Student: Which surface does this nanobody cover on its target, an ArsR family transcriptional regulator from the DPANN group?

The target sequence is: MKSLFLKKQGTTPRNKVLDFLITYQELDYSLKEIAKLSGAGYSTIKILIKKLVKDRWVAPTRKISKIILYKLNVNNPEVKKFIEFYWEVIENEIQGREKVPVKDDFKSSSMKGLAVSAREV

The starting nanobody is: QVQLVESGGGLVQPGGSLRLSCAASGFTLRTYLINWYRQVPGQGLEWVTSINLGGGTRYADSVKGRFTVSRDNPKSTVSLQMNSLKPEDTGVYYCMAIQSYPTITTHWGQGTQVTVSS

Predicted starting complex, target first:
Amino acid sequence: MKSLFLKKQGTTPRNKVLDFLITYQELDYSLKEIAKLSGAGYSTIKILIKKLVKDRWVAPTRKISKIILYKLNVNNPEVKKFIEFYWEVIENEIQGREKVPVKDDFKSSSMKGLAVSAREV
Amino acid sequence: QVQLVESGGGLVQPGGSLRLSCAASGFTLRTYLINWYRQVPGQGLEWVTSINLGGGTRYADSVKGRFTVSRDNPKSTVSLQMNSLKPEDTGVYYCMAIQSYPTITTHWGQGTQVTVSS
């Protein structure tokens, strides 16, 4: 089952990595962690993270032993606009997929139906 | 056991204020987008506000400037401060938590009644 963002925008390695990094933007990660948690291949991540660092979308934060950690650069105006777009996609998918219940649909069955509809996205 | 529980509803006069709370148990809210919805009698479910993982907020036009949503991740709670309440704000208020990544996970509260009447 895909995230709402990947379902709408596609499952490219870039989208997988950004979906992950935006969701967990408070922490930094090694390349191995980004590959494992995003579901993108490690060799692809090595190339992609270098490009994202060059574009100032990702920044190295610290080095632990010989491993460099990376974090989404949320201070970059392009990243800020992309995060706004990211949440717009998710929130519109939630609203567009939810059935607007009438009074009788409000009961627990209706609420479970809304949850099921959100899961479908 | 996973639960999402609203509290703080009640009866208030027009122009008054209420503070709703939504508490998570059995999971933490850190990676969840939180929405508030309301069901007004005779109408369907209406989106009120959302707060994302980074603290960014969105509001329905009908509540902008009057309502403020906030989150406290260490306490696993979200609050909705409702000021300058109007009779048309009457309804059952629901919080809903959704995590999009890695897969969609959704939790709904049971609702709390807000009544604004003169």

Tutor: It covers a largely helical surface that mixes hydrophobic side chains, such as target W87, I90 and I94, with acidic E88 and E91. It also reaches target T23, Y24 and both ends of the chain. Numbering is sequential along each chain, with no antibody scheme. All structures and binding changes here come from computation, not measurement.

Student: Would G to L at position 54 make the binder hold the target any differently from the starting sequence?

Tutor: Yes, it is predicted to bind more weakly. Binder G54, in CDR2, has no stable target contact, and the mutant cannot be placed reliably, so contacts offer no explanation. The starting design remains the parent sequence, on which mutants are built.

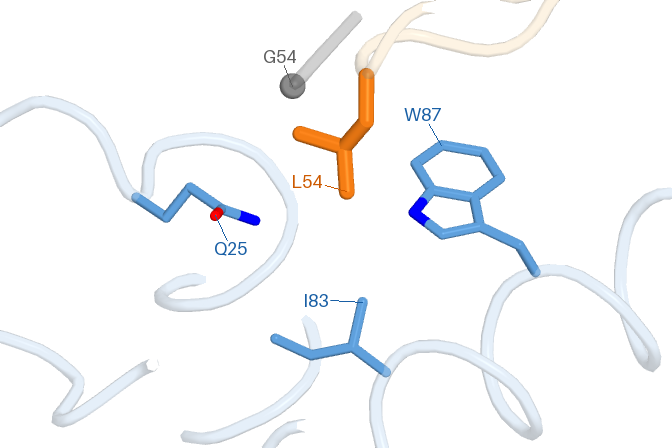
G to L at position 54 near target Q25, I83 and W87, with the old residue gray, the new one orange and the target's residues blue. In every panel, a dashed line is a polar contact in that particular model; the discussion ignores those that don't recur across predictions.

Student: Is binding diminished in a mutant combining L to S at position 33, S to A at position 100 and I to L at position 104?

Tutor: Yes, predicted binding falls, and none is kept. In the parent sequence, L33 in CDR1 rests against target E91. In CDR3, S100 hydrogen-bonds to the backbone of target L4, and I104 touches that same residue. Alanine lacks serine's hydroxyl, which might matter, but the mutant's placement is uncertain and no single mutation can be blamed.

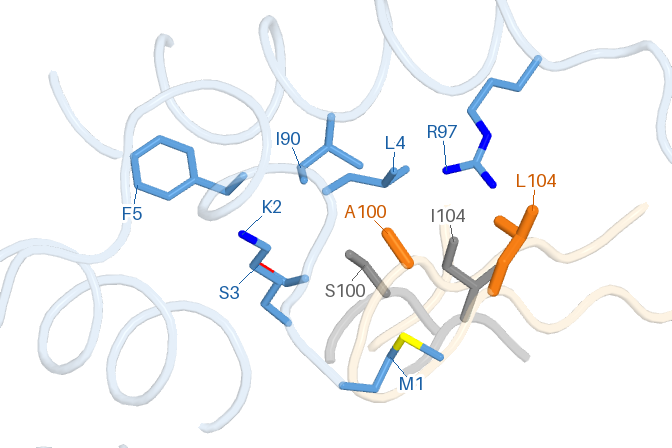
I to L at position 104 and S to A at position 100, with target S3, L4, F5 and I90.

Student: Would G to S at position 56 be expected to raise or lower binding?

Tutor: Neither; predicted binding is about the same. The binder settles a different way, but neither residue at this CDR2 position holds a target contact. Glycine stays.

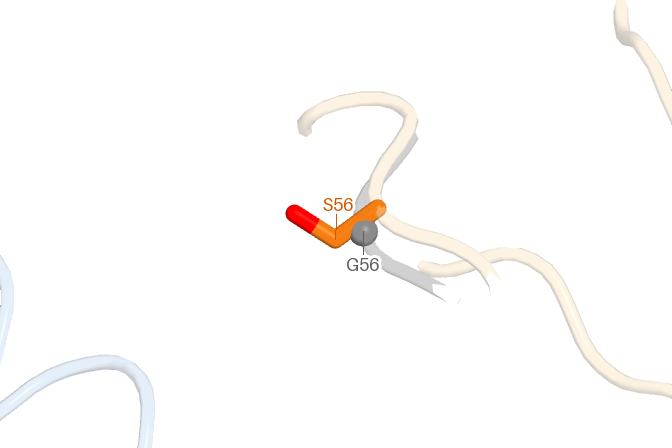
G to S at position 56, with no target residue close enough to draw.

Student: Rank L to P at position 53 against the parent sequence: which binds more strongly?

Tutor: The mutant is predicted to be far stronger and becomes the parent sequence. In CDR2, leucine lies against target T23 and W87, whereas proline keeps only W87. The binder repositions, and its S100 gains a hydrogen bond to target S3. Proline restricts the backbone, so the benefit may come from loop shape.

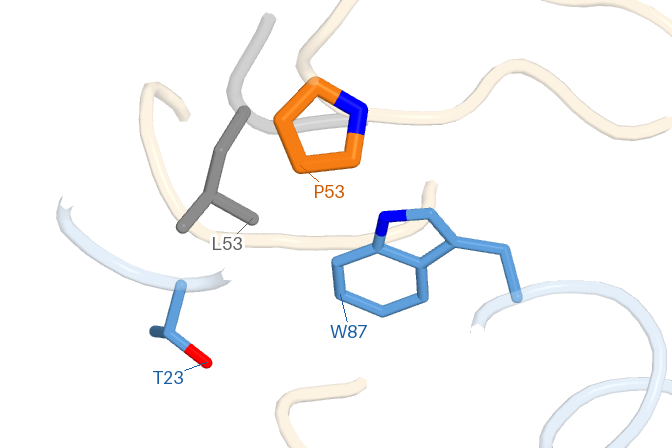
L to P at position 53, with target T23 and W87.

Student: On this parent sequence, would G to L at position 54 make any difference?

Tutor: Yes, modelled binding is stronger, and the mutation is kept. Where glycine has no lasting contact, leucine meets target I83, E84 and W87. As the binder moves, its N52 and R58 gain hydrogen bonds to target E91 and Q95 respectively, while its S50 loses one to E91. The same mutation hurts the starting sequence, so the neighboring proline probably helps leucine reach this largely hydrophobic patch.

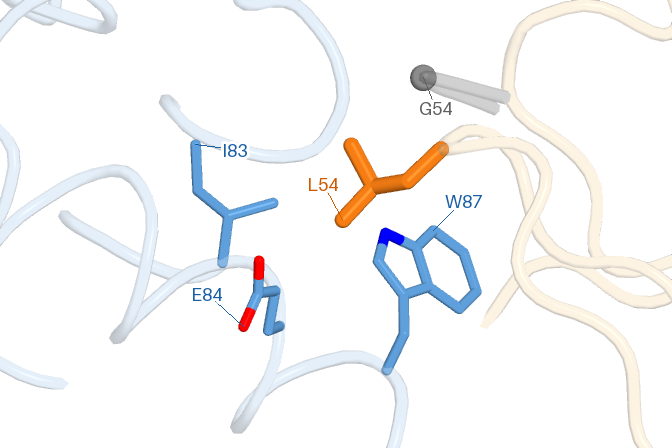
G to L at position 54, with target I83, E84 and W87.

Student: Does N to Y at position 52 diminish binding?

Tutor: Yes, greatly in the prediction, so asparagine stays. Binder N52, in CDR2, touches target W87 and hydrogen-bonds to E91. Tyrosine keeps only W87, and binder L54 loses target E84 and W87. The large ring may displace the loop.

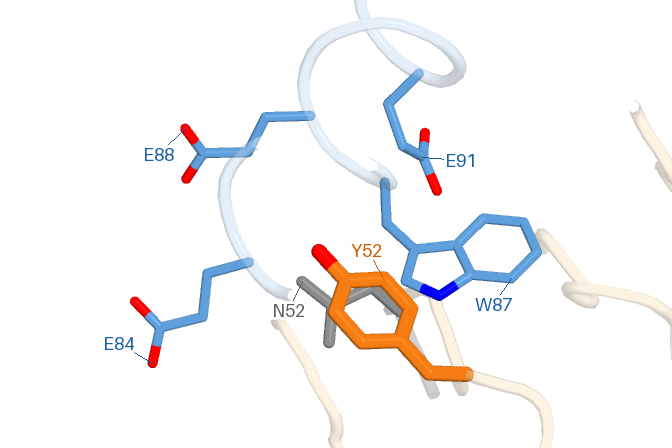
N to Y at position 52, with target E84, W87, E88 and E91.

Student: Should P to R at position 53 raise or lower binding?

Tutor: Lower it sharply, by the prediction. Arginine retains proline's contact with target W87 and adds hydrogen bonds to the I22 and T23 backbone, contact with Q25 and a salt bridge to E26. Yet the binder moves, and its L33 leaves target W87. The added contacts may come at the cost of overall fit. Proline stays.

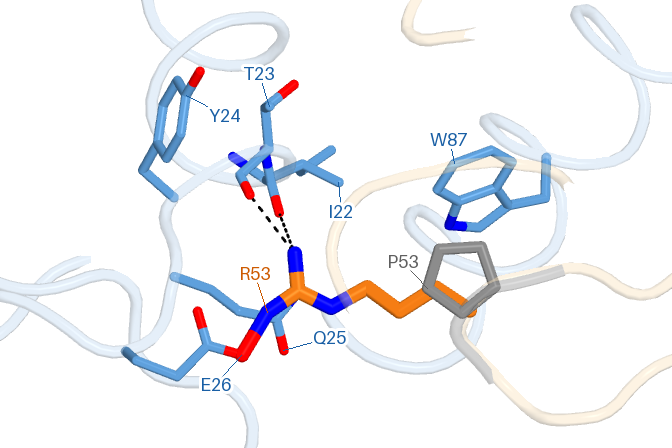
P to R at position 53, with target I22, T23, Q25, E26 and W87.

Student: Which binds more strongly, the parent sequence or the mutant with R to G at position 58?

Tutor: The parent sequence, by a wide computed margin, so it stands. Binder R58, in CDR2, forms salt bridges with target E88 and E91 and hydrogen bonds with N92 and Q95. Glycine loses them all, suggesting that this acidic patch suits a long, positive side chain.

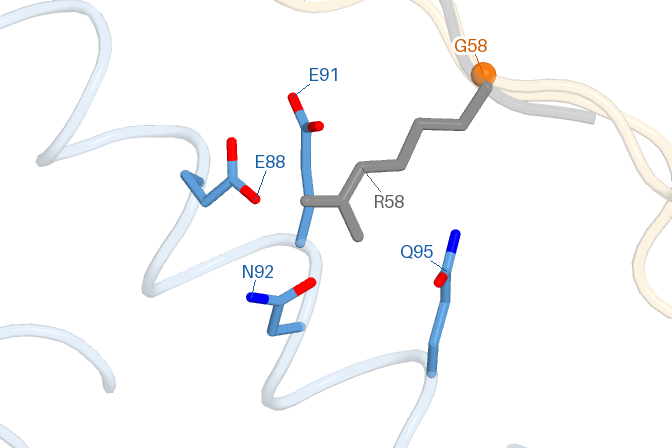
R to G at position 58, with target E88, E91, N92 and Q95.

Student: Would N to S at position 35 leave the nanobody binding any differently?

Tutor: No, essentially no differently in the model. Both small polar residues at this CDR1 position only graze target I94, so little seems to be at stake. The mutation is not carried forward.

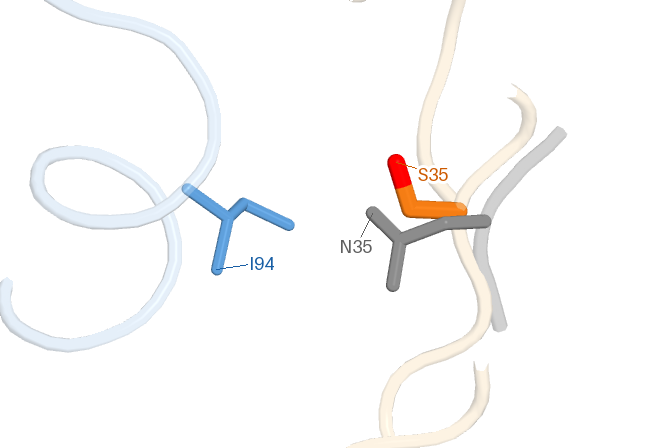
N to S at position 35, with target I94.

Student: Is binding diminished by I to V at position 98?

Tutor: No; it is predicted to improve, and valine joins the parent sequence. Both residues at this CDR3 position sit against target I94. The binder adjusts, its T103 gaining contact with target K2 and its Q99 losing a hydrogen bond to target Y24. A smaller hydrophobic side chain may let the loop settle better, though the contacts do not establish that.

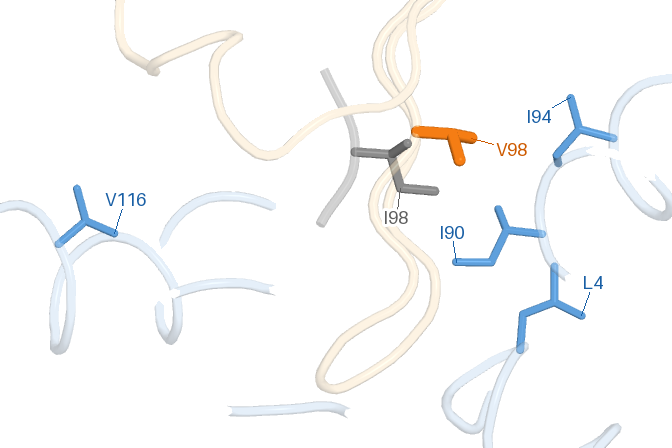
I to V at position 98, with target L4, I90 and I94.

Student: Would you expect T to E at position 103 to raise or lower binding?

Tutor: Neither; it is expected to stay about level. This CDR3 residue trades contact with target K2 for M1, and the new negative charge forms no salt bridge. Threonine is retained.

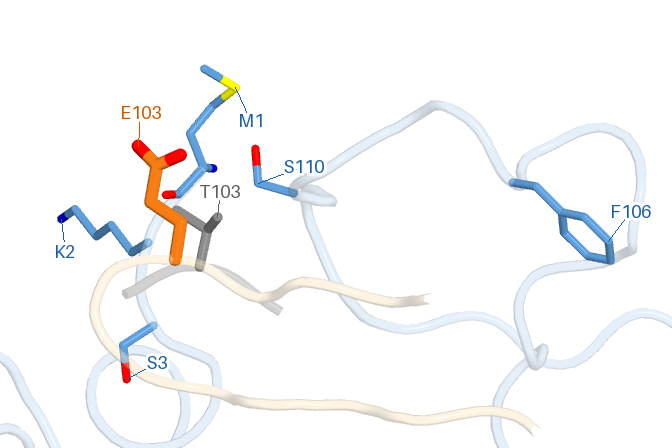
T to E at position 103, with target M1, K2 and S3.

Student: How does a mutant with R to K at position 30, Y to H at position 32 and S to T at position 100 rank against the parent sequence?

Tutor: The parent sequence is predicted to bind far more strongly and is kept. In CDR1, lysine preserves the salt bridge to target E26, and position 32 has no stable contact either way. Binder S100 hydrogen-bonds to target S3 and the backbone of L4 and F5; threonine loses these bonds and lies against target W87 and I90. That loss is a plausible cause, but the mutations are not separated.

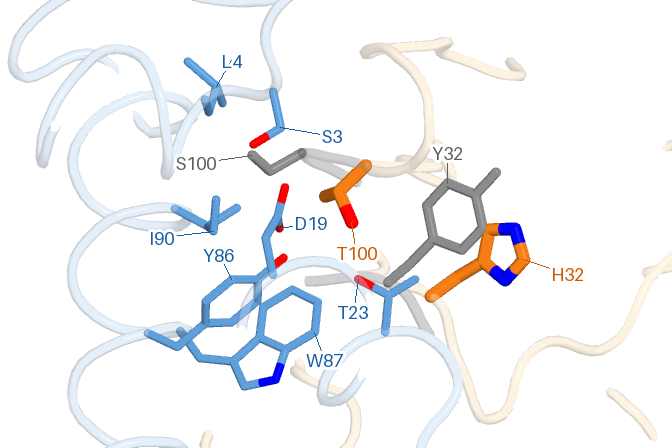
S to T at position 100 and Y to H at position 32, with target S3, L4, W87 and I90.

Student: Would L to H at position 33 alter binding?

Tutor: Yes, computed binding is much weaker, so leucine stays. Leucine contacts target W87, E91 and I94, while histidine exchanges E91 for I90. Binder S100 also loses its hydrogen bond to target S3. A rigid polar ring may fit this space poorly and disturb contacts farther away.

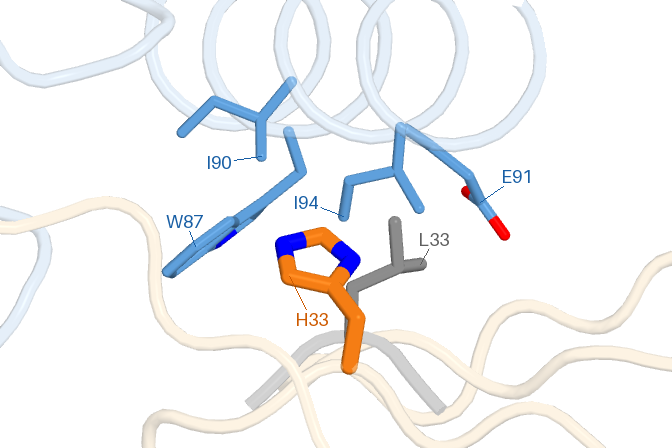
L to H at position 33, with target W87, I90, E91 and I94.

Student: Is binding reduced with N to L at position 52?

Tutor: Yes, it is predicted to drop, and the mutation is set aside. Leucine still touches target W87 but cannot make asparagine's hydrogen bond to E91, although binder N35 picks one up. Together with the tyrosine result, this suggests a preference for a compact polar residue.

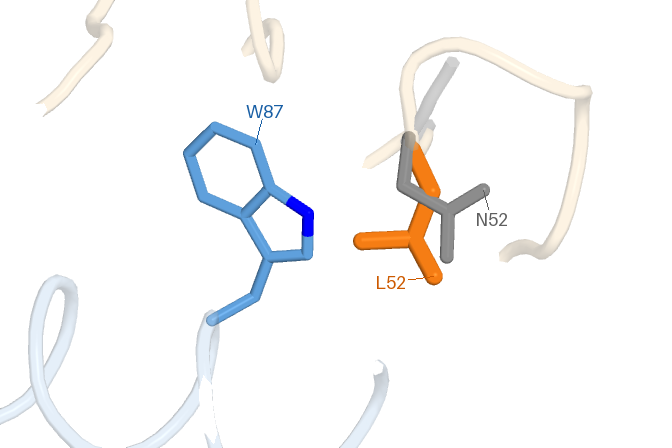
N to L at position 52 beside target W87, with the old binder laid onto the new pose.

Student: Is Y to L at position 32 likely to raise or lower binding?

Tutor: Lower it, the prediction says, so tyrosine remains. Tyrosine has no persistent target contact, whereas leucine reaches target L114. However, binder T31 and Q99 both lose target T23, and binder S100 loses its bond to target S3. Tyrosine may support the binding loops indirectly.

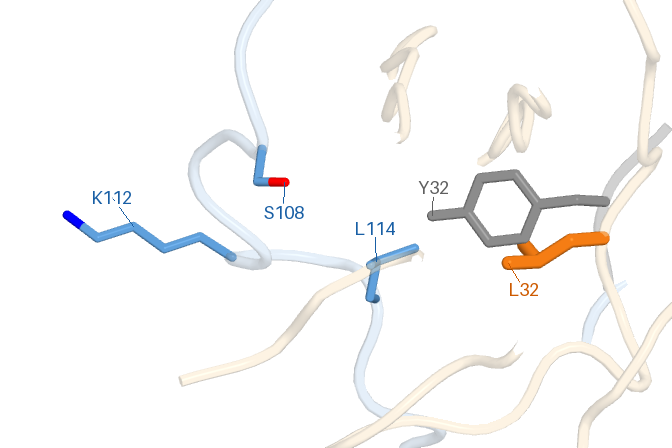
Y to L at position 32, with target S108, K112 and L114.

Student: Take R to P at position 30, P to N at position 53 and Y to F at position 101 together. Which is stronger, mutant or parent sequence?

Tutor: The parent sequence has the stronger predicted binding and stands. Binder P30 gives up the salt bridge to target E26. In CDR3, F101 keeps the ring contacts with target D19, F20, T23 and Y24 but lacks the hydroxyl that bonds to the L37 backbone. Binder N53 adds hydrogen bonds to target W87 and the I22 backbone. The losses may outweigh that gain, though individual effects are unresolved.

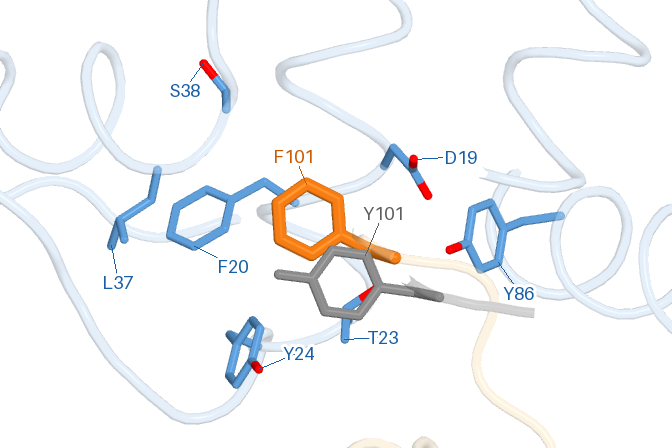
Y to F at position 101, with target D19, F20, T23, Y24 and L37.

Student: Would P to I at position 102 change how the nanobody binds?

Tutor: Yes, it is expected to bind more weakly, so proline is kept. In CDR3, proline only skims target K2 and S3. Isoleucine makes a backbone-to-backbone hydrogen bond with target S3, and binder Q99 regains its bond to target Y24, but binder S100 loses its bond to the target F5 backbone. Proline's stiffness may help hold the loop in place.

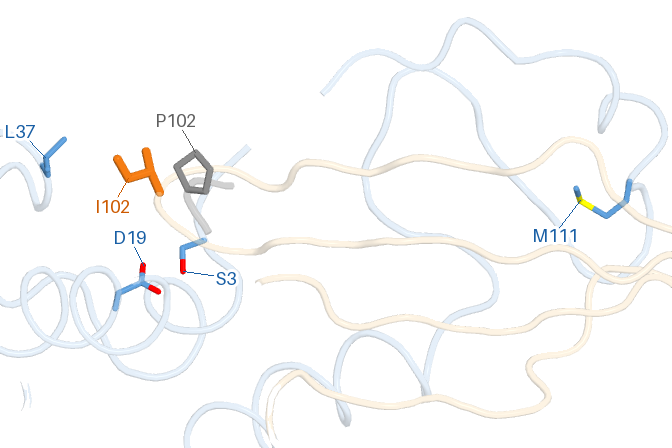
P to I at position 102, with target S3, D19, L37 and M111.

Student: Is binding diminished by L to S at position 33, P to N at position 53 and I to L at position 104 together?

Tutor: No; they are predicted to strengthen it, and all are kept. Binder S33 stays against target W87, gives up I94 and hydrogen-bonds to E91. Binder N53 again bonds to target W87 and the I22 backbone. Where binder I104 only brushes the target's N-terminus, L104 nestles against target L4 and I94 and makes a backbone-to-backbone hydrogen bond with K2. Target E91 also exchanges its bond with binder N52 for one with binder S50. Each mutation appears in a losing combination too, so the credit belongs to the set in this background.

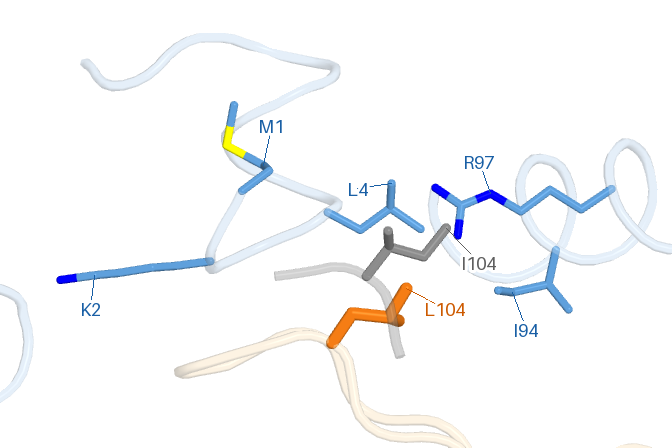
I to L at position 104, with target M1, K2, L4, I94 and R97.

Student: Which design comes out best overall?

Tutor: That last mutant, which is predicted to bind far more strongly than the starting nanobody, with a confidently modelled interface. It differs from the start in carrying S33, N53, L54, V98 and L104.

Its sequence is: QVQLVESGGGLVQPGGSLRLSCAASGFTLRTYSINWYRQVPGQGLEWVTSINNLGGTRYADSVKGRFTVSRDNPKSTVSLQMNSLKPEDTGVYYCMAVQSYPTLTTHWGQGTQVTVSS

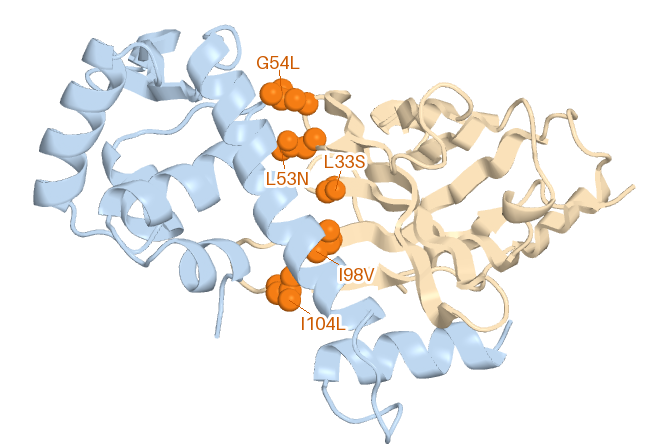
The whole final complex, with the target pale blue, the binder pale orange and the side chains that differ from the start as orange spheres.

Student: So what does this target want from a binder?

Tutor: The predictions favor a long, positive side chain at binder position 58, facing target E88 and E91, and the best design keeps another at position 30 for target E26. Around target W87 and E91, they favor compact polar residues as a set: binder S33, S50, N52 and N53. Moderate hydrophobic side chains fill in around these, with binder L54 against target V74 and I83, binder V98 against target I90, and binder L104 against target L4 and I94. In CDR3, the hydroxyls of S100 and Y101 bond to the target backbone and look worth keeping, though neither is mutated alone.

The predictions disfavor histidine at binder position 33, tyrosine or leucine at 52, arginine at 53 and glycine at 58. They also argue for keeping binder Y32 and P102, which make little contact but may shape the loops. Context matters as well: leucine at position 54 lowers predicted binding in one parent sequence and raises it in another.